# Changing a nanobody against ParE, one residue at a time

The target is the plasmid stabilization system protein ParE from Myxococcia.

Target sequence: MIHLELHPGAAQEVDAIIDWYEDQREGLGAEFLAQLRRDLQSITENPRTNPPWPGARTRALDVRRFIMERFPFVLPYVMREDLVVVLAIAHVRRRPGYWLERAKPPRRR

Starting nanobody, numbered sequentially along the chain: QVQLVESGGGLVQAGGSLRLSCAASGFTVSSYSMYWYRQAPGKEREWVAAIKKIFDTIEYADSVKGRFTISRDNAKNTVYLQMNSLKPEDTAVYYCYVYNDDSYWGQGTQVTVSA

A model of the two together, with the target as the first chain:
């Protein structure tokens, strides 16, 4: 079974994005969350089919990306055995890779 | 610093019950998904139960559904695994796990179920 987690930074970004959309229009944050749920489920169903994030460091860490439907965000994530870790809910206009330090290698067994 | 300390393991006869505890420090258990895993000798570690923060869901492995219950006590910063109707195949070291900004494991507690 594939489990999915948000890095703490990504979790904070979800909360901030929901709040921002609710300030724009009542119910828009709920629409964002509903779309996010669908996209996160899509990642867990086929975590290895999404394209890698370009760049040498991101390739070494096997960071993949999922582009959100309807909303201007990209979801960088990594695989750790049966766990998908979503590193960020990154706005497309934000500096690429600000979340890279969140992609720490797994601890040795 | 993040630490997880399991306790409550022991020897129990088949059909019996045990309650495992996972005392957490360095973070608040209500703010993260909390997982129980187990590992029997010579086998790979397997997932048992989770209280997931994302979407506030509780999930169990098929092998323990209806017999095990995961819960937490936020005031004690502790997660529990109530194990009922124990079987010899439940014999394993049980580990608490959290993903914070990295993976953290407890040292484990031994559960032995005799026939």
């Amino acid at each position: 079974m594939i489990h999915l987690e948000l890095h703490p930074g990504a979790a904070q970004e979800v909360d901030a994005i929901i709040d921002w959309y609710e300030d724009q229009r009542e119910g828009l944050g709920a629409e964002f969350l509903a779309q996010l749920r669908r996209d996160l489920q899509s990642i867990t169903e086929n975590p290895r089919t999404n394209p890698p994030w370009p760049g040498a460091r991101t390739r070494a860490l096997d960071v993949r990306r999922f582009i959100m439907e309807r909303f201007p965000f990209v979801l960088p994530y990594v695989m750790r055995e049966d766990l998908v870790v979503v590193l960020a809910i990154a706005h497309v206009r934000r500096r690429p890779g600000y979340w890279l330090e969140r992609a720490k290698p797994p601890r040795r067994r | 610093q993040v630490q997880l300390v399991e306790s409550g393991g022991g020897l129990v006869q088949a059909g019996g019950s045990l309650r495992l505890s996972c005392a957490a420090s360095g973070f608040t258990v209500s703010s993260y998904s909390m997982y129980w895993y187990r590992q029997a000798p010579g086998k790979e570690r397997e997932w048992v139960a989770a209280i997931k923060k994302i979407f506030d869901t509780i999930e169990y492995a098929d092998s323990v559904k209806g017999r095990f219950t995961i819960s937490r006590d936020n005031a004690k910063n502790t997660v529990y695994l109530q194990m009922n109707s124990l079987k010899p195949e439940d014999t394993a070291v049980y580990y608490c796990y959290v993903y914070n900004d990295d993976s953290y494991w407890g040292q484990g507690t031994q559960v032995t179920v005799s026939a």

All structures and outcomes here come from computation, and none has been measured in an experiment.

Round 1. Changing asparagine 100 to serine in CDR3 gives a poorer predicted binder. Asn100 has no steady contact with the target, yet with the shorter serine the nanobody can no longer be placed reliably on ParE. The contacts do not explain this result. The starting design remains the parent sequence, against which the next change is compared.

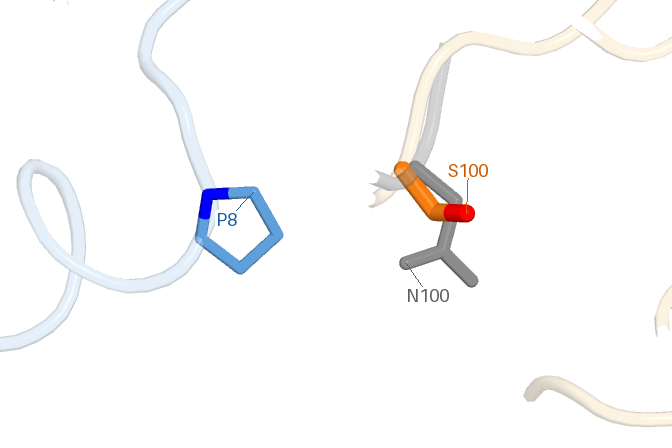
Asparagine 100 to serine near target Pro8, overlaid on the parent's pose, with the old side chain gray, the new one orange and target residues blue. Each close-up shows one of several predicted models, with close polar atoms joined by dashes; the description keeps to bonds found in a majority of the models.

Round 2. Lysine 52 to tyrosine, in CDR2, brings a large predicted loss. Lys52 lies against His3 on a strand of the target and forms a hydrogen bond with it, whereas the tyrosine variant has no dependable binding position. A rigid ring probably cannot follow the path of the slender, flexible lysine or put a polar group in the same place. Lys52 stays.

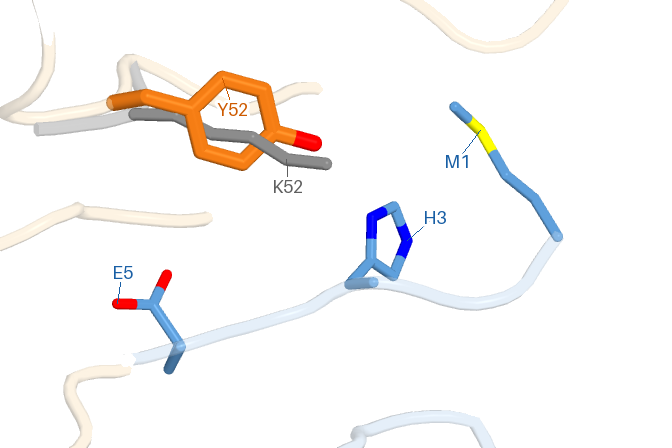
Lysine 52 to tyrosine, overlaid on the parent's pose, with target Met1, His3 and Glu5.

Round 3. With phenylalanine 55 changed to isoleucine in CDR2, the design comes out behind in the prediction. Phe55 rests on the target's helical residues Leu33, Arg37 and Leu40, whose carbon chains offer a largely nonpolar surface. With isoleucine, the placement of the nanobody becomes uncertain. The new side chain is hydrophobic too, but may lack the reach and flat face to cover this patch. The parent sequence is unchanged.

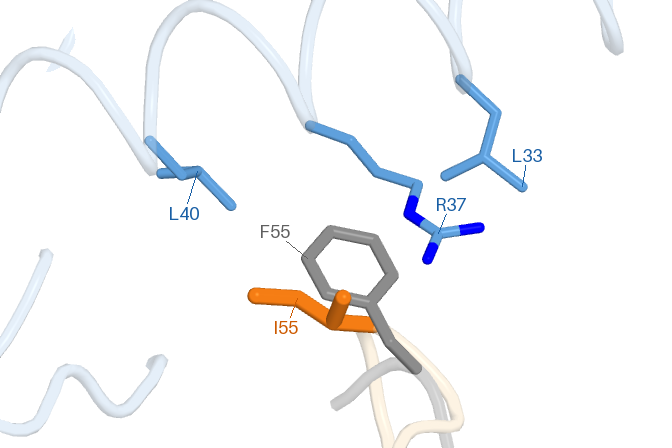
Phenylalanine 55 to isoleucine, with target Leu33, Arg37 and Leu40.

Round 4. Tyrosine 97 to phenylalanine, at the base of CDR3, makes a better predicted binder. Both rings sit against the target's Leu83, so the contacts alone do not show the difference. The change removes only a hydroxyl, which has no hydrogen bond to the target. A plausible reading is that a wholly nonpolar ring suits a leucine neighbor and avoids the cost of taking that hydroxyl away from water. Phe97 joins the parent sequence.

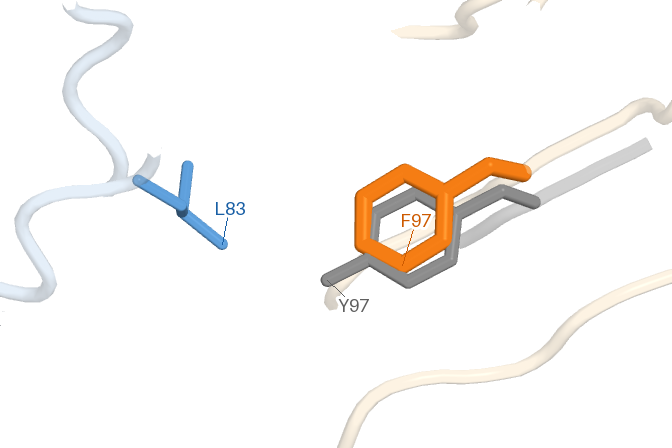
Tyrosine 97 to phenylalanine, beside target Leu83.

Round 5. Changing isoleucine 54 to leucine in CDR2 yields a predicted gain. Ile54 presses against the target's Leu6, while Leu54 makes only light contact, spread over Leu4, Leu6 and Leu40. Elsewhere, the nanobody's Asp101 picks up a contact with target Pro106. Leucine branches farther from the backbone than isoleucine and may settle more easily among these three leucines, though the lighter contacts leave that explanation tentative. Leu54 is carried forward with Phe97.

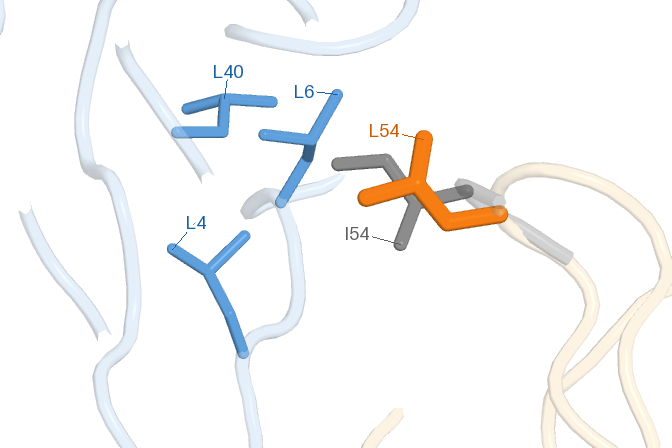
Isoleucine 54 to leucine, with target Leu4, Leu6 and Leu40.

Round 6. Phenylalanine 55 to leucine comes out far behind in the prediction. In the current parent sequence, the ring of Phe55 lies against the target's Arg37, which leucine only grazes. An aromatic face can meet both the carbon chain and the charged end of an arginine, and a smaller aliphatic group, like the isoleucine before it, seems a weak substitute. Phe55 is retained.

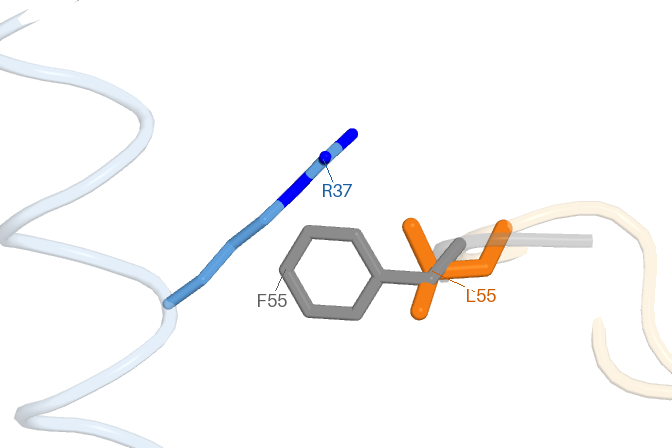
Phenylalanine 55 to leucine, beside target Arg37.

Round 7. Changing serine 33 to threonine in CDR1 produces a much poorer predicted binder. Ser33 forms a hydrogen bond with the target's Glu5, but the variant finds no well-defined place on the target. Threonine keeps the hydroxyl and adds just a methyl group, which suggests that space here is tight or that the hydroxyl must point in a particular direction. The parent sequence keeps serine.

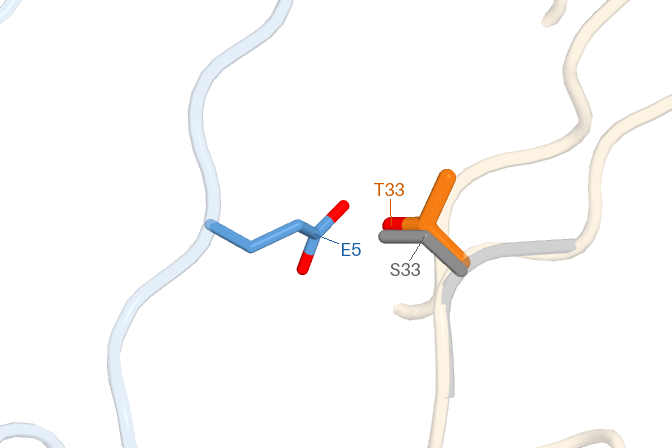
Serine 33 to threonine, overlaid on the parent's pose, with target Glu5.

Round 8. Tyrosine 99 to aspartate, in CDR3, results in a large predicted loss. Tyr99 spans the target's Glu5, His7, Leu83 and Val85, and without it the modelled arrangement of the two proteins is unreliable. Aspartate gives up the broad ring and brings a negative charge toward Glu5 and two hydrophobic residues. Either effect could be responsible, and the change is dropped.

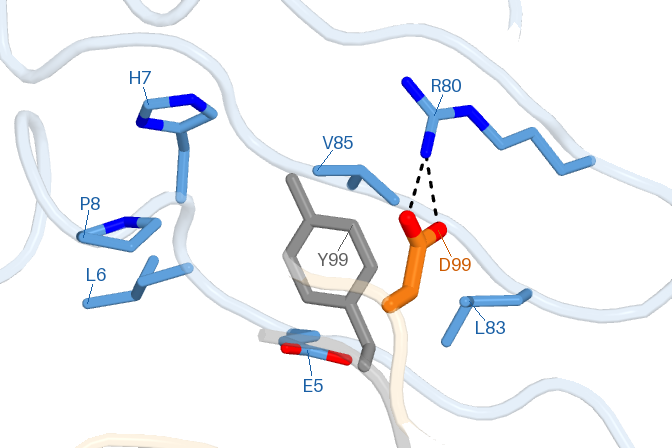
Tyrosine 99 to aspartate, with target residues including Glu5, His7, Leu83 and Val85.

Round 9. When tyrosine 35 is changed to arginine in CDR1, the design falls far behind in the prediction. Tyr35 lies against the target's His3 and Glu5 and also hydrogen bonds to Glu5. Arginine could in principle pair with that glutamate, but no trustworthy complex emerges. The ring's shape and the position of its hydroxyl appear to matter more than an opposite charge. Tyr35 remains.

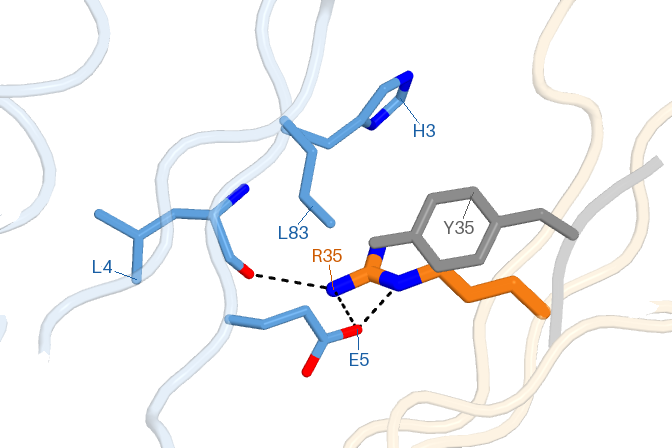
Tyrosine 35 to arginine, with target His3, Leu4, Glu5 and Leu83.

Round 10. Phenylalanine 55 to methionine gives a far poorer predicted binder. Methionine still lies against the target's Arg37, while the nanobody's Asp101 loses its contact with Pro106. Keeping the same neighbor is evidently not enough, perhaps because a flexible chain cannot reproduce the fit of a rigid, flat ring. The parent sequence stays as it is.

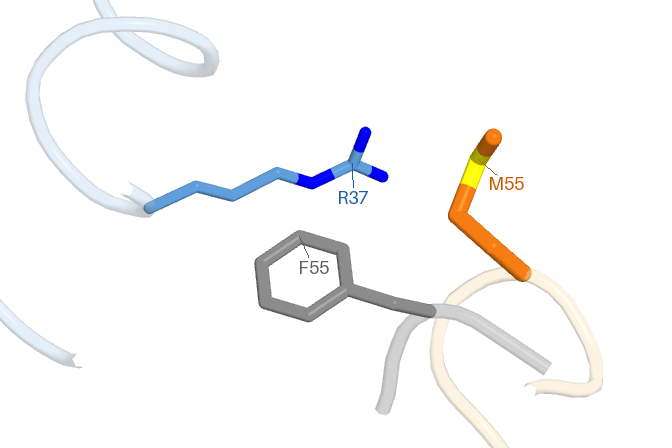
Phenylalanine 55 to methionine, beside target Arg37.

Round 11. Changing serine 103 to tyrosine in CDR3 puts the design ahead in the prediction. Ser103 just brushes the target's Arg80, whereas Tyr103 settles against Arg80, Leu83 and Val85. The loop's other contacts shift too: the nanobody's Asp102 gains a contact with Lys104 and a salt bridge with Arg107, Tyr99 leaves Leu83, and both Asp101 and Asp102 leave Pro106. The benefit probably comes from a large ring covering strand surface that serine cannot reach, possibly helped by the salt bridge. Tyr103 enters the parent sequence.

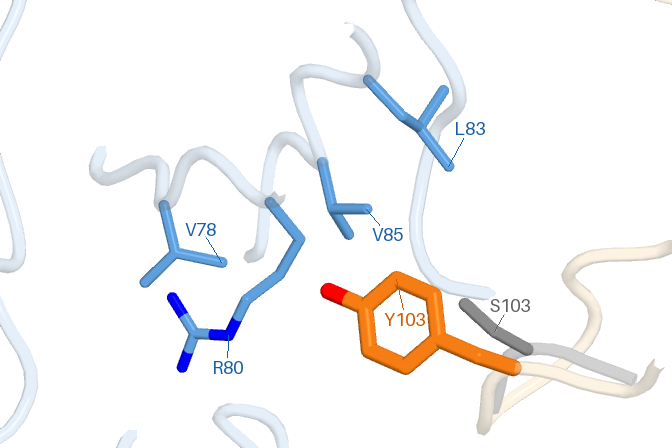
Serine 103 to tyrosine, with target Val78, Arg80, Leu83 and Val85.

Round 12. Serine 33 to arginine leads to a large predicted loss. In place of the hydrogen bond from Ser33 to the target's Glu5, there is a complex whose geometry is in doubt. As with threonine, added bulk is a likely cause, since an attractive charge is of little use if the side chain has no room. Ser33 is kept.

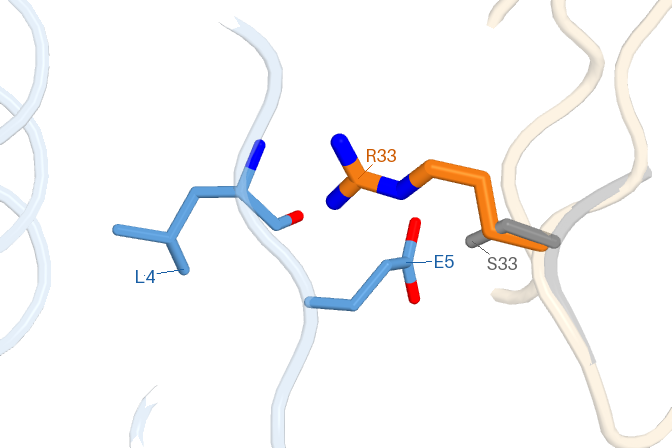
Serine 33 to arginine, overlaid on the parent's pose, with target Leu4 and Glu5.

Round 13. Changing phenylalanine 55 to tyrosine leaves the design well behind in the prediction, by a large margin. Phe55 now contacts the target's Arg37 and Leu40, and the tyrosine variant cannot be positioned with confidence. Aromatic character alone is therefore insufficient, as the extra hydroxyl may crowd the helical surface or be buried without a partner. Together with the three nonaromatic replacements, this points to a need for a flat, nonpolar ring of just this size. Phe55 stays.

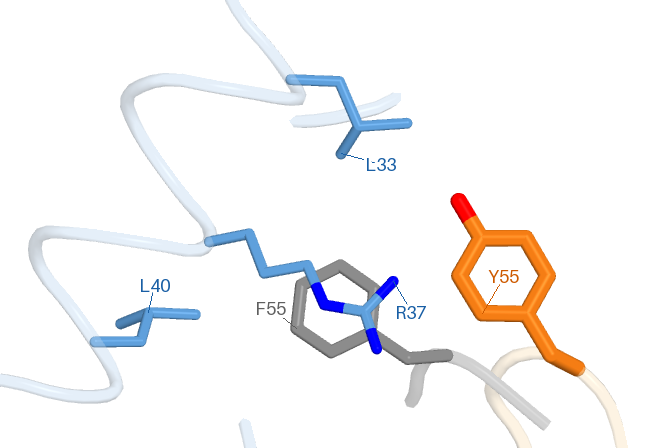
Phenylalanine 55 to tyrosine, overlaid on the parent's pose, with target Leu33, Arg37 and Leu40.

Round 14. Serine 31 to threonine, in CDR1, leaves predicted binding about the same. Neither side chain makes a lasting contact with the target. The extra methyl group that is so costly at position 33 presumably has room here, but nothing to gain. The parent sequence retains Ser31.

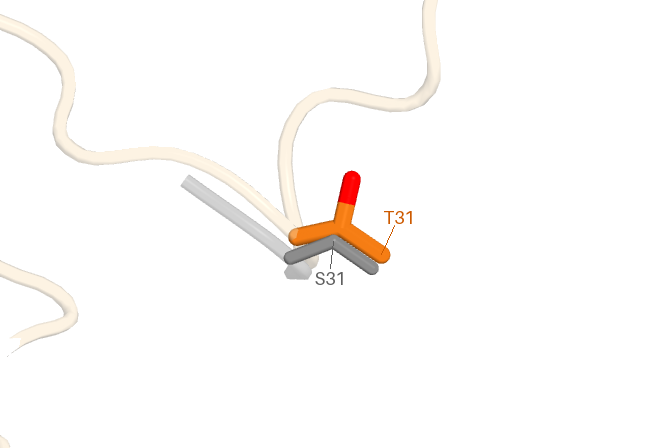
Serine 31 to threonine, with no target residue close enough to be drawn.

Round 15. With asparagine 100 changed to leucine, the design comes out roughly level in the prediction. Asn100 now lightly touches the target's His7 and Pro8, and leucine does the same, while the nanobody's Asp101 adds a contact with His7. Leucine is close to asparagine in size and shape, so these may matter more here than polarity, although the serine of round 1 was tried in an earlier parent sequence. The change is not adopted.

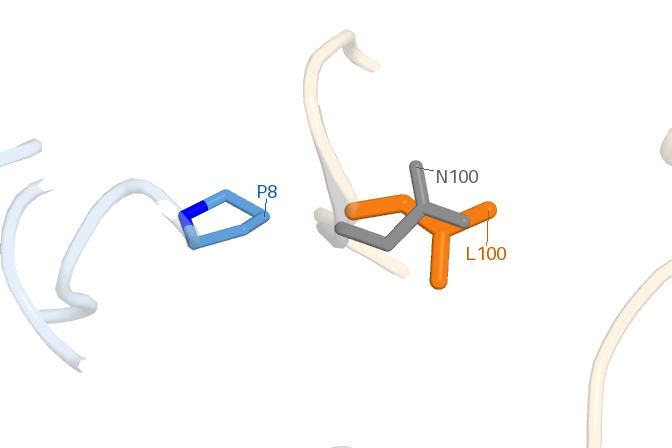
Asparagine 100 to leucine, near target Pro8.

Round 16. Serine 33 to histidine makes a much poorer predicted binder. Histidine can form hydrogen bonds, but the variant has no reliable placement in which to replace the bond from Ser33 to the target's Glu5. Threonine, arginine and histidine differ in chemistry and are all larger than serine, so limited space is the simplest inference. The parent sequence is unchanged.

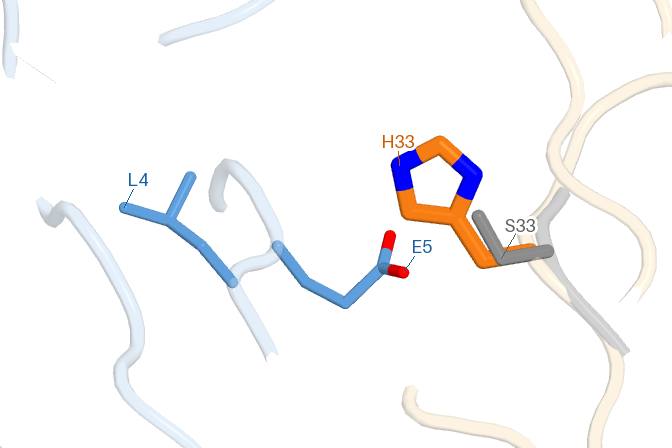
Serine 33 to histidine, overlaid on the parent's pose, with target Leu4 and Glu5.

The best design overall is the parent sequence from round 11, which carries tyrosine 97 to phenylalanine, isoleucine 54 to leucine and serine 103 to tyrosine. It is a far better predicted binder than the starting nanobody, and its interface is modelled with confidence.

Final sequence: QVQLVESGGGLVQAGGSLRLSCAASGFTVSSYSMYWYRQAPGKEREWVAAIKKLFDTIEYADSVKGRFTISRDNAKNTVYLQMNSLKPEDTAVYYCFVYNDDYYWGQGTQVTVSA

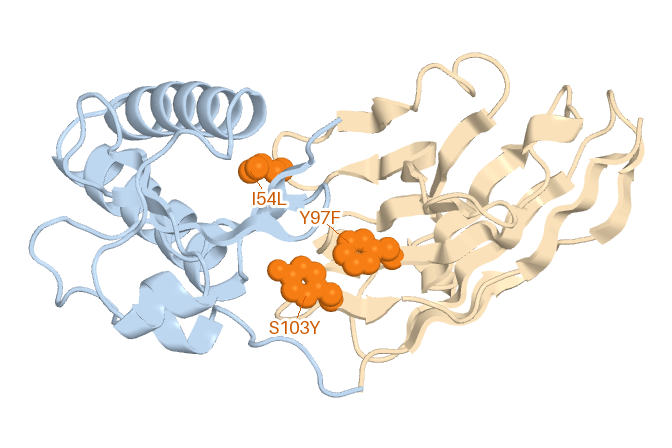
The whole final complex, with the target pale blue, the nanobody pale orange and the side chains that differ from the start as orange spheres.

Along the target's first strand, the predictions favor precisely placed polar groups. The nanobody's small Ser33 and aromatic Tyr35 hydrogen bond to Glu5, while Lys52 does so to His3. Tyr99 lays a broad ring over Glu5, His7 and Val85.

On the neighboring nonpolar surfaces, the predictions favor close-fitting hydrophobic or aromatic side chains: Leu54 against the target's Leu6, Phe55 against Arg37 and Leu40, Phe97 against Leu83, and Tyr103 across Arg80, Leu83 and Val85. Further modelled contacts come from positions that were never varied. The nanobody's Arg45 and Asp102 form salt bridges with target Glu81 and Arg107, Tyr37 hydrogen bonds to Asp82, Trp47 and Glu59 meet Met1, and Asp101 meets Pro8.

The predictions argue against enlarging Ser33, putting a ring in place of Lys52, trading Tyr35 or Tyr99 for the charged residues tried, shortening Asn100 to serine, or replacing Phe55 even with its close relatives. They favor keeping these residues, refining the nonpolar fit around them, and placing a larger ring where a small side chain leaves target surface uncovered.